Biochemist: Our target is an Rrf2 family transcriptional regulator from Corynebacterium, a member of a family of bacterial proteins that control gene expression. The starting design is a minibinder of 86 residues.
Target: MQLNRATELGIRILMQLAALDDAASAAGVAPPRYTSSSIADDIGAPQTHVAKVVSKLAELGLVRSTRGRTGGVALTPEALLKPLGSLIRDLEGARLANYRVHDPCPFVPECALHAVLRGAADQFFTILDKTTVADIVPVSPAKAMPV
Starting design: GEEEEERERMRRYFQWLLRFFAKQARHDRALLRELEKEREEKRKKGEDKKEIEEVEELIREVKKAIAVQRILYLVYLRRYLAFERQ
How does this design sit on the target?

Structural biologist: It lays two helices against it. On helix 1, the binder's W16, L17, F20 and F21 cover the target's Q16, A19, L20 and A23, while M10, Y13 and F14 reach S140, P141, A144 and M145. Charged pairs surround that greasy core: the binder's K23 with the target's D41, D28 with R33, and both E34 and E38 with R69. On helix 2, L58 and V62 rest on T70, V68 on P32, L72 on A24, V29 and P32, and F83 on M145. Y76 and R79 hydrogen-bond to the backbone of A23 and A26. All of this is modelled: the structures are computed, and each effect we discuss is read from how a structure prediction model rates the interface, not from an experiment.

Biochemist: Take F20→Y/L72→K/A82→I, one substitution on helix 1 and two on helix 2. Will the target be bound less tightly after it?

Structural biologist: Yes, much less tightly, by prediction, so the starting design remains the baseline. F20 nestles against the target's L20, Y34, S38 and D42, and L72 against A24, V29 and P32; A82 has no steady partner. The variant's own pose is too uncertain to read new contacts from. Lysine puts a charge where L72 met mostly nonpolar residues, a likely problem, but the three changes can't be separated.

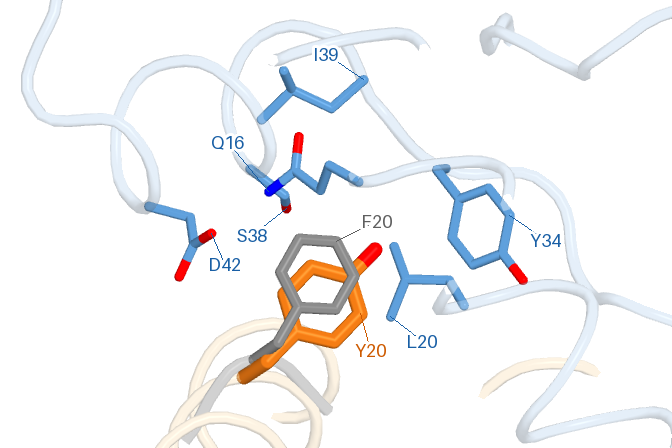
Close-up of F20→Y laid onto the earlier design's pose, with the old side chain gray, the new one orange and the target's Q16, L20, Y34, S38, I39 and D42 blue. These views use one predicted model apiece and draw its polar contacts as dashes; only those that persist from model to model count as bonds in the text.

Biochemist: Next is D28→L/L72→V, with D28 on helix 1 and L72 on helix 2. Is it deleterious to binding of the target?

Structural biologist: Yes, strongly deleterious in the prediction, and the baseline stays put. D28 forms a salt bridge with the target's R33, and L72 fills the space beside A24, V29 and P32. The model doesn't settle on a pose for the variant, so the new contacts are unknown. Leucine has no charge to offer R33, which probably hurts; valine's smaller bulk may also matter, and this round can't apportion the blame.

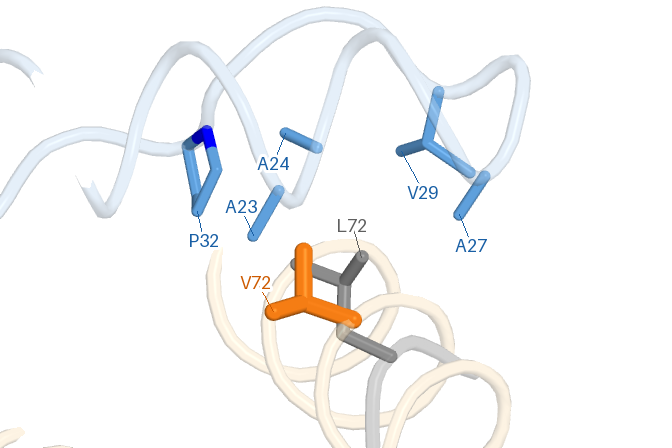
Close-up of L72→V laid onto the earlier design's pose, with the target's A23, A24, A27, V29 and P32.

Biochemist: Judge the Q24→V/D28→P/E34→M/V75→I variant, three substitutions on helix 1 and the last on helix 2: does binding to the target drop?

Structural biologist: Yes, it is predicted to drop a long way, and the baseline is unchanged. D28 and E34 hold salt bridges to the target's R33 and R69. Q24 only grazes R33, Y34, T35 and S38, and V75 only grazes A27. Again there is no trustworthy pose for what replaces them. Proline fits poorly inside a helix, so D28→P is a plausible culprit, though it came with three companions.

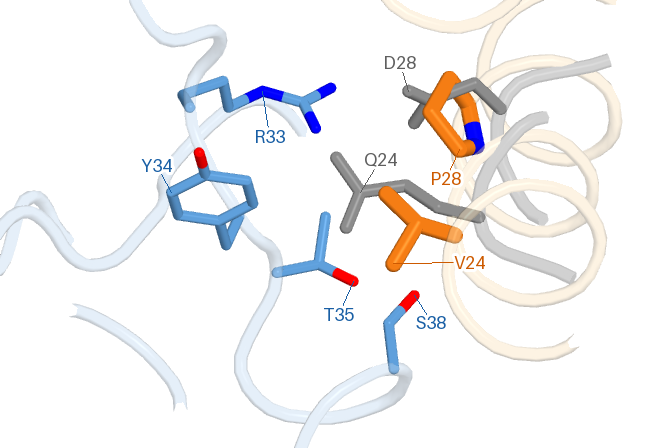
Close-up of Q24→V and D28→P laid onto the earlier design's pose, with the target's R33, Y34, T35 and S38.

Biochemist: In the computational model, does Q24→E/E38→K, both on helix 1, tighten or loosen the complex with the target?

Structural biologist: It loosens the modelled complex considerably, so neither substitution is kept. E24 actually gains a hydrogen bond to the target's S38. K38, however, has no steady partner, where E38 had a salt bridge with R69. Further off, E61 and V62 lose T70, and R79 loses the backbone of A26. Lysine and arginine are both positive, so K38 probably suits R69 badly, but the pair was only tried together.

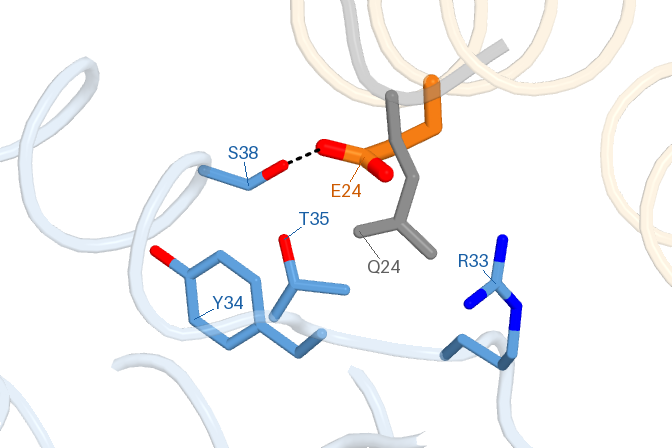
Close-up of Q24→E, with the target's R33, Y34, T35 and S38.

Biochemist: In terms of binding, is the F20→Y/E38→Q/F83→Y variant, with its last substitution near the end of helix 2, an improvement or a regression over the baseline?

Structural biologist: A regression, and a large one by prediction; the baseline holds. Y20 keeps every neighbor F20 had: the target's L20, Y34, S38 and D42. The visible losses are elsewhere. Q38 just grazes R69, Y83 no longer meets M145, and K23 and E61 drop their bonds to D41 and T70. Glutamine is neutral and can't replace a salt bridge, which may explain part of the fall. Y20's contacts don't explain any of it.

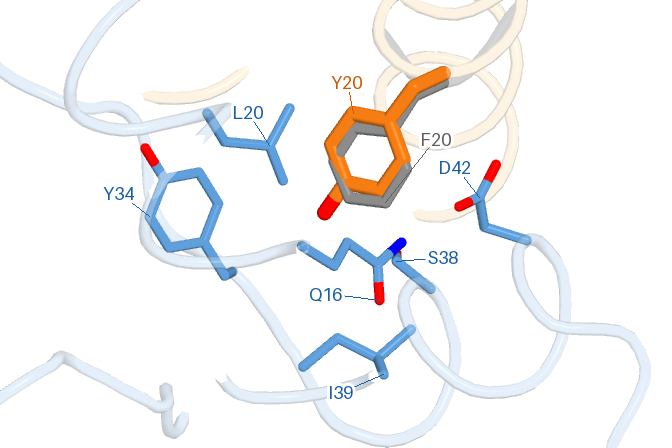
Close-up of F20→Y, with the target's Q16, L20, Y34, S38, I39 and D42.

Biochemist: Now three substitutions on helix 2, V68→S/I71→E/R79→W. How would they change the interaction with the target?

Structural biologist: They would strengthen it, the model predicts, and all three are carried into a new baseline. S68 still rests on the target's P32 and adds a side-chain hydrogen bond to the backbone of A30. E71 settles against V29, which I71 scarcely met. W79 gives up R79's hydrogen bond to the backbone of A26 and instead covers A26, A27 and A142. Q69 also picks up P32. Tryptophan's broad nonpolar surface probably suits those alanines, though no single change can claim the gain.

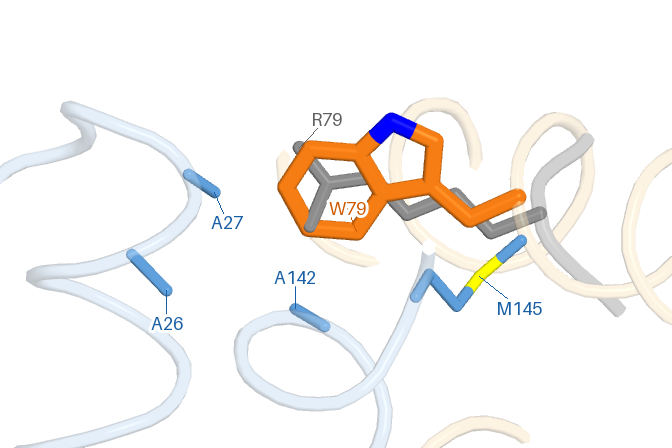
Close-up of R79→W, with the target's A26, A27, A142 and M145.

Biochemist: From that new baseline, will the target be bound less tightly after R9→Y/V62→Q, one substitution per helix?

Structural biologist: Yes, less tightly in the prediction, so both are dropped. Y9 keeps the hydrogen bond to the backbone of the target's V139 that R9 makes. Q62 trades V62's contact with T70 for a hydrogen bond to R33. Meanwhile F21 comes away from L20, K23 from D41 and S68 from P32. Those scattered losses probably outweigh the new bond, but the contacts don't show which substitution causes them.

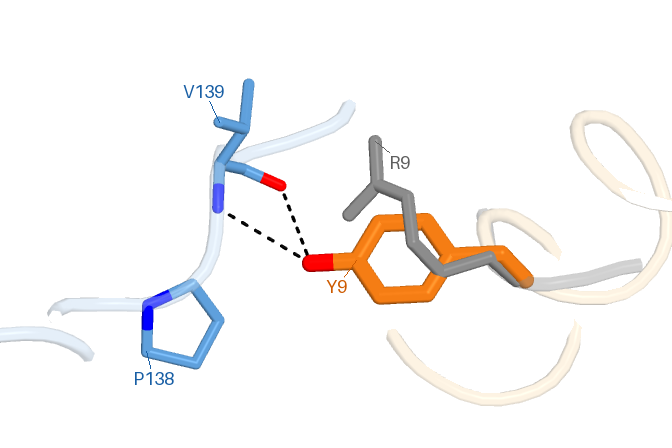
Close-up of R9→Y, with the target's P138 and V139.

Biochemist: Is W16→H/S68→Y, on helix 1 and helix 2 respectively, deleterious to binding of the target?

Structural biologist: Yes, severely so by prediction, and the baseline stands. H16 retains the hydrogen bond to the target's D42 but loses the contacts W16 makes with Q16, A19 and L20. Y68 lies against V29, A30 and P32, without S68's hydrogen bond to the backbone of A30. Histidine is smaller and more polar than tryptophan, so it likely leaves that patch poorly filled. How much Y68 adds to the damage is unknown.

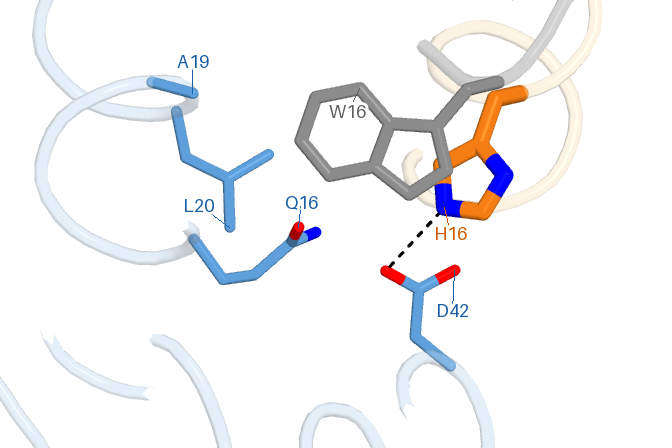
Close-up of W16→H, with the target's Q16, A19, L20 and D42.

Biochemist: Judge the E5→R/Q24→R/E61→I variant, two substitutions on helix 1 and one on helix 2: does binding to the target drop?

Structural biologist: Yes, it is predicted to drop, and the baseline is kept. Position 5 has no steady partner before or after. R24 keeps Q24's hydrogen bond to the backbone of the target's R33 and its contact with S38, but leaves Y34 and brings a like charge near R33. I61 touches T70 where E61 hydrogen-bonds to it. F20, V62 and S68 each lose a contact too. Isoleucine's side chain can't hydrogen-bond, a possible factor; R24 can't be judged from this mixture.

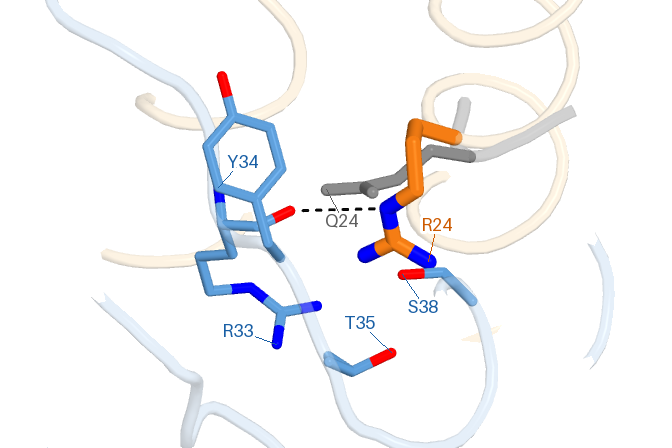
Close-up of Q24→R, with the target's R33, Y34, T35 and S38.

Biochemist: In the computational model, does L17→F/L58→V, on helix 1 and helix 2, tighten or loosen the complex with the target?

Structural biologist: It loosens the modelled complex, so the baseline doesn't move. F17 touches more than L17 did, adding the target's A19 and P141 to A23, and W79 gains M145. Against that, V58 scarcely reaches T70, V62 loses T70 altogether, K23 loses D41 and S68 loses P32. Valine is shorter than leucine, which probably explains the weaker reach at 58. Whether F17 helps or harms is hidden by the pairing.

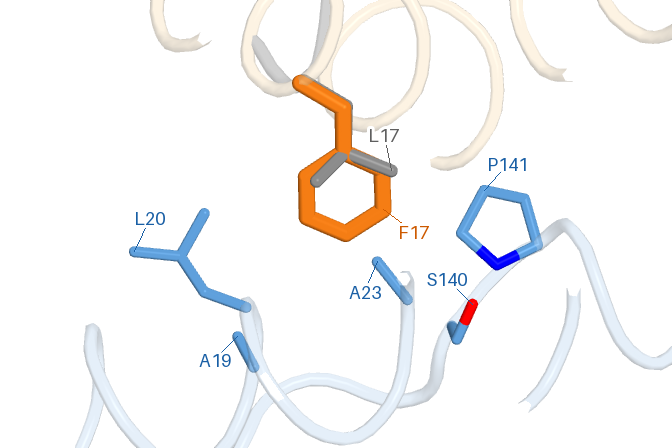
Close-up of L17→F, with the target's A19, L20, A23, S140 and P141.

Biochemist: In terms of binding, is the Y13→L/Y76→V variant, again one substitution per helix, an improvement or a regression over the baseline?

Structural biologist: A regression, the model predicts, and neither change is retained. Y13 spans the target's P138, V139, S140 and P141; L13 meets P138 alone. Y76 contacts A23 and hydrogen-bonds to its backbone, whereas V76 has no steady partner. M10 and W16 gain some contacts, but F14, K23 and S68 lose theirs with M145, D41 and P32. Valine has no hydroxyl to restore the lost hydrogen bond, a likely part of the cost.

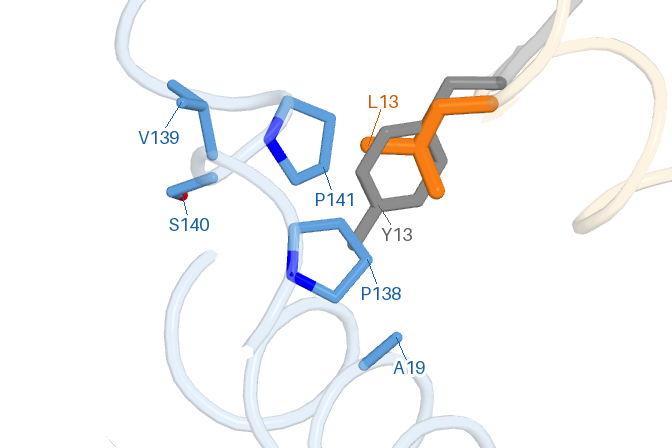
Close-up of Y13→L, with the target's A19, P138, V139, S140 and P141.

Biochemist: Consider K23→Y/E38→S on helix 1 with Q69→Y/V75→I on helix 2. How would this change the interaction with the target?

Structural biologist: It would weaken it greatly, by prediction, leaving the baseline as it was. K23 and E38 form salt bridges with the target's D41 and R69, while Q69 leans on P32 and V75 on A27. The variant's placement is too unsure to say what the new side chains do. Neither tyrosine nor serine carries a charge to keep those salt bridges, a reasonable suspicion, but four changes arrived at once.

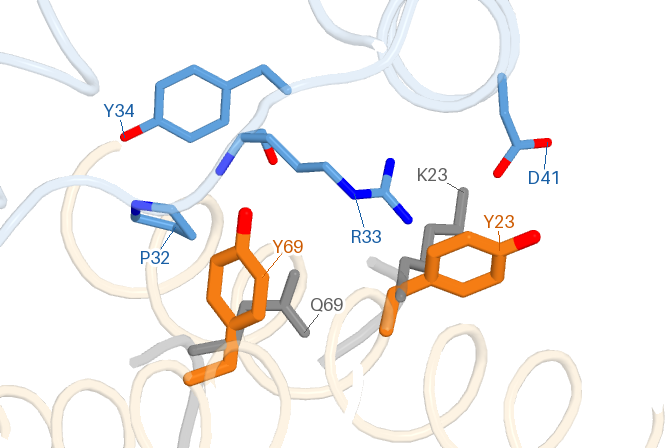
Close-up of K23→Y and Q69→Y laid onto the earlier design's pose, with the target's P32, R33, Y34 and D41.

Biochemist: Will the target be bound less tightly after Y13→H/L58→E, on helix 1 and helix 2?

Structural biologist: No, more tightly, the model predicts, and both join the baseline. H13 still touches the target's P138 and P141 and adds a side-chain hydrogen bond to the backbone of V139. E58 keeps T70, which L58 already met, and gains R69 through both contact and a salt bridge. W16 also reaches D42, and L35 reaches R69. A negative glutamate facing a positive arginine is a likely benefit, though H13 came with it.

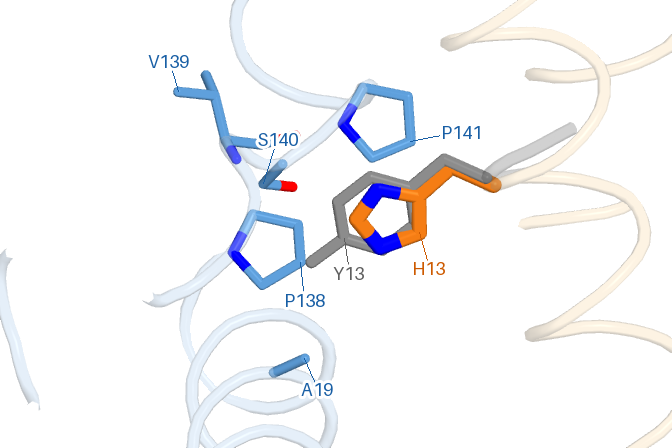
Close-up of Y13→H, with the target's A19, P138, V139, S140 and P141.

Biochemist: The baseline now has H13 and E58 as well as S68, E71 and W79. Is E58→A/S68→V/W79→R, all on helix 2, deleterious to binding of the target?

Structural biologist: Yes, deleterious in the prediction, so those residues stay. A58 loses the salt bridge to the target's R69 and only brushes T70. V68 keeps P32 but not the hydrogen bond to the backbone of A30. R79 bonds to the backbone of A26 and touches A142, giving up W79's contacts with A27 and M145. H13 also loses its bond to V139's backbone. Alanine is short and uncharged, so it probably can't serve R69, but the three effects are blended.

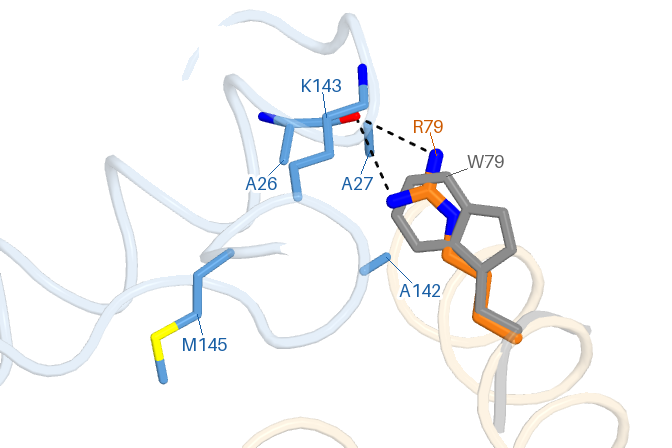
Close-up of W79→R, with the target's A26, A27, A142, K143 and M145.

Biochemist: Judge the K23→Y/Q24→K/E58→L/F83→R variant, two substitutions on each helix: does binding to the target drop?

Structural biologist: Yes, the predicted drop is large, and the baseline survives. There, K23 lies only loosely near the target's D41, Q24 touches Y34 and hydrogen-bonds to the backbone of R33, E58 pairs with R69 and F83 covers M145. No reliable pose shows what the replacements do. Leucine at 58 removes the charge facing R69, one probable cost among several that can't be told apart.

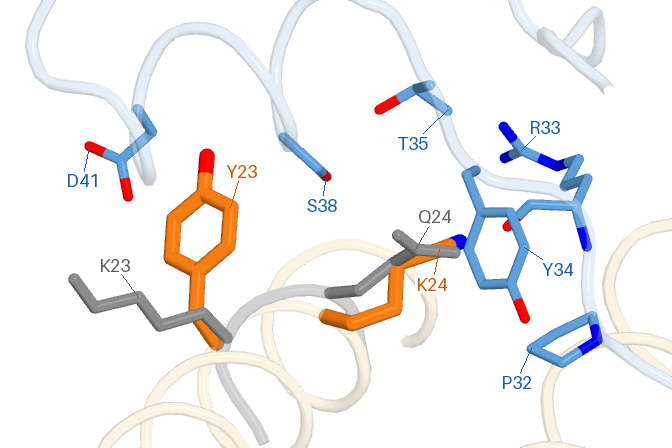
Close-up of Q24→K and K23→Y laid onto the earlier design's pose, with the target's P32, R33, Y34, T35, S38 and D41.

Biochemist: In the computational model, does E38→W/E58→D/S68→F/F83→I, the first on helix 1 and the rest on helix 2, tighten or loosen the complex with the target?

Structural biologist: It loosens the modelled complex badly, and nothing is carried forward. E38 and E58 both make salt bridges to the target's R69, S68 sits on P32 and hydrogen-bonds to the backbone of A30, and F83 covers M145. The new contacts can't be read with confidence. Tryptophan has no charge for R69, and aspartate keeps the charge on a shorter side chain, so support for that arginine may suffer. The evidence doesn't isolate it.

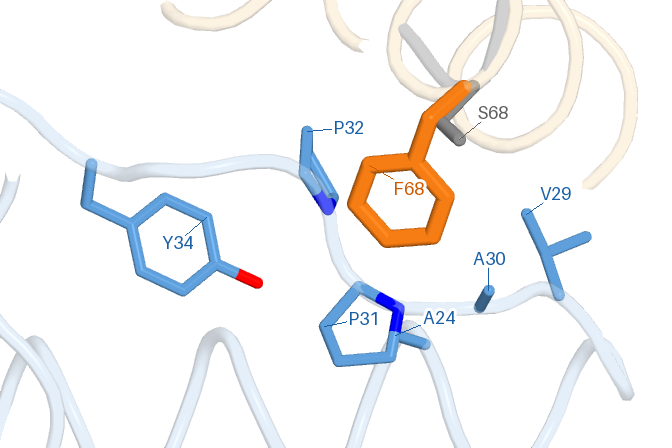
Close-up of S68→F laid onto the earlier design's pose, with the target's A24, V29, A30, P31, P32 and Y34.

Biochemist: In terms of binding, is the Q69→E/V75→F/W79→F variant, all on helix 2, an improvement or a regression over the baseline?

Structural biologist: Neither; it is predicted to perform about on par, so the baseline is left alone. E69 keeps the target's P32 and adds a salt bridge with R33. F75 keeps A27 and adds A142. F79 holds A142 and M145 but leaves A27. Elsewhere, Q24 bonds to the backbone of T35, while H13 loses its bond to the backbone of V139. Gains and losses seem to offset one another, and phenylalanine, also aromatic, may do much of tryptophan's job at 79.

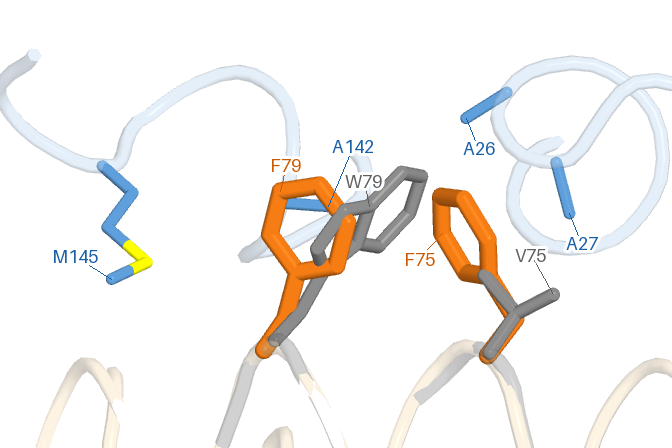
Close-up of W79→F and V75→F, with the target's A26, A27, A142 and M145.

Biochemist: Now H13→I/L35→F on helix 1 with E71→Q/Y76→F on helix 2. How would this change the interaction with the target?

Structural biologist: It would weaken it sharply, by prediction, and the baseline remains. H13 and Y76 each use a side chain to hydrogen-bond to the target's backbone, at V139 and A23. L35 touches R69 and E71 touches V29. The variant's pose is too doubtful to compare contact by contact. Isoleucine and phenylalanine can't make those two hydrogen bonds, which probably contributes, though L35→F and E71→Q may as well.

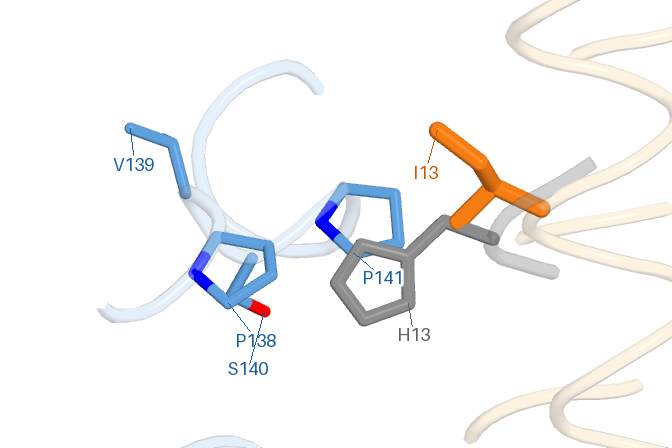
Close-up of H13→I laid onto the earlier design's pose, with the target's P138, V139, S140 and P141.

Biochemist: Will the target be bound less tightly after Q24→R/K49→Q/A65→S/Q69→A, with Q24 on helix 1 and the others on helix 2?

Structural biologist: No, more tightly, the model predicts, and all four enter the baseline. R24 keeps the hydrogen bond to the backbone of the target's R33 and gains one to S38, despite losing Y34 and sitting near R33's like charge. S65 touches R33 and hydrogen-bonds to its backbone, where A65 only grazed it. A69 still rests on P32, F21 now reaches P32 too, and position 49 has no steady partner either way. Serine's hydroxyl offers a hydrogen bond that alanine's side chain can't, a likely help, but the credit is shared.

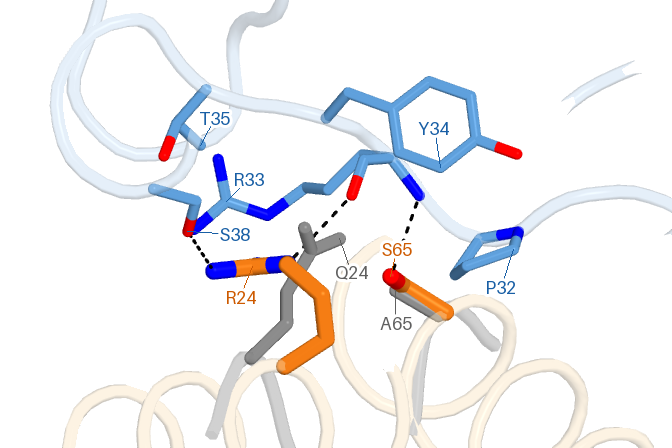
Close-up of Q24→R and A65→S, with the target's P32, R33, Y34, T35 and S38.

Biochemist: Where does that leave the design?

Structural biologist: That last baseline is the best overall, predicted to bind far better than the starting design and with a confidently modelled interface. Whether it really binds is unknown.
Final design: GEEEEERERMRRHFQWLLRFFAKRARHDRALLRELEKEREEKRKKGEDQKEIEEVEEEIREVKKSIASARELYLVYLRWYLAFERQ

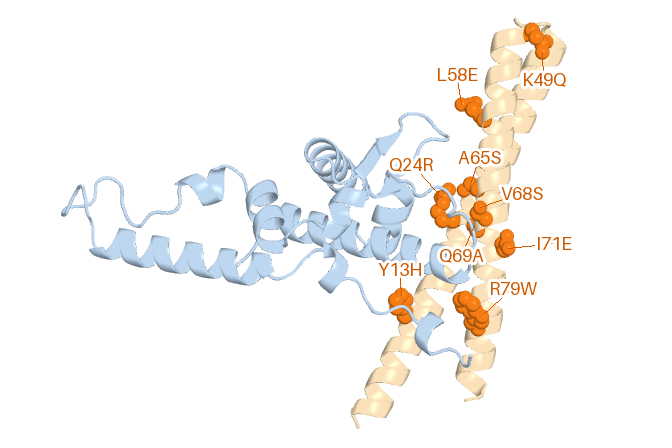
The whole final complex, with the target pale blue, the binder pale orange and the side chains that differ from the start shown as orange spheres.

Biochemist: So what does this target want from a binder?

Structural biologist: The predictions favor a large aromatic at 16, over the target's Q16, A19 and L20, and phenylalanine at 20; tyrosine there fell far short twice, always in company. They favor leucine at 72, beside A24, V29 and P32, since both lysine and valine came out far worse in mixed rounds. An aromatic at 79 suits A142 and M145, with tryptophan and phenylalanine looking similar and arginine less favorable. F83 is best left over M145.

Charge matters around the rim. The predictions favor acids at 38 and 58 for the target's R69, with glutamate preferred to aspartate at 58, an acid at 28 for R33, and lysine at 23 for D41. Every neutral or reversed replacement tried at 28 and 38 came with a large predicted loss, though never alone.

Hydrogen bonds to the target's backbone are the third theme: histidine at 13 to V139, tyrosine at 76 to A23, and serines at 65 and 68 to R33 and A30. At 68, valine, tyrosine and phenylalanine all appeared in weaker variants, so small and polar looks safest. Position 24 is less clear: arginine appears in both a weaker variant and the best one, so its value seems to depend on its surroundings.

What to avoid, then, is proline within the helices, uncharged side chains facing R69 or R33 where an acid now sits, and bulk at 68. Since nearly all these lessons come from combined substitutions, each is a lead to test singly, not a settled rule.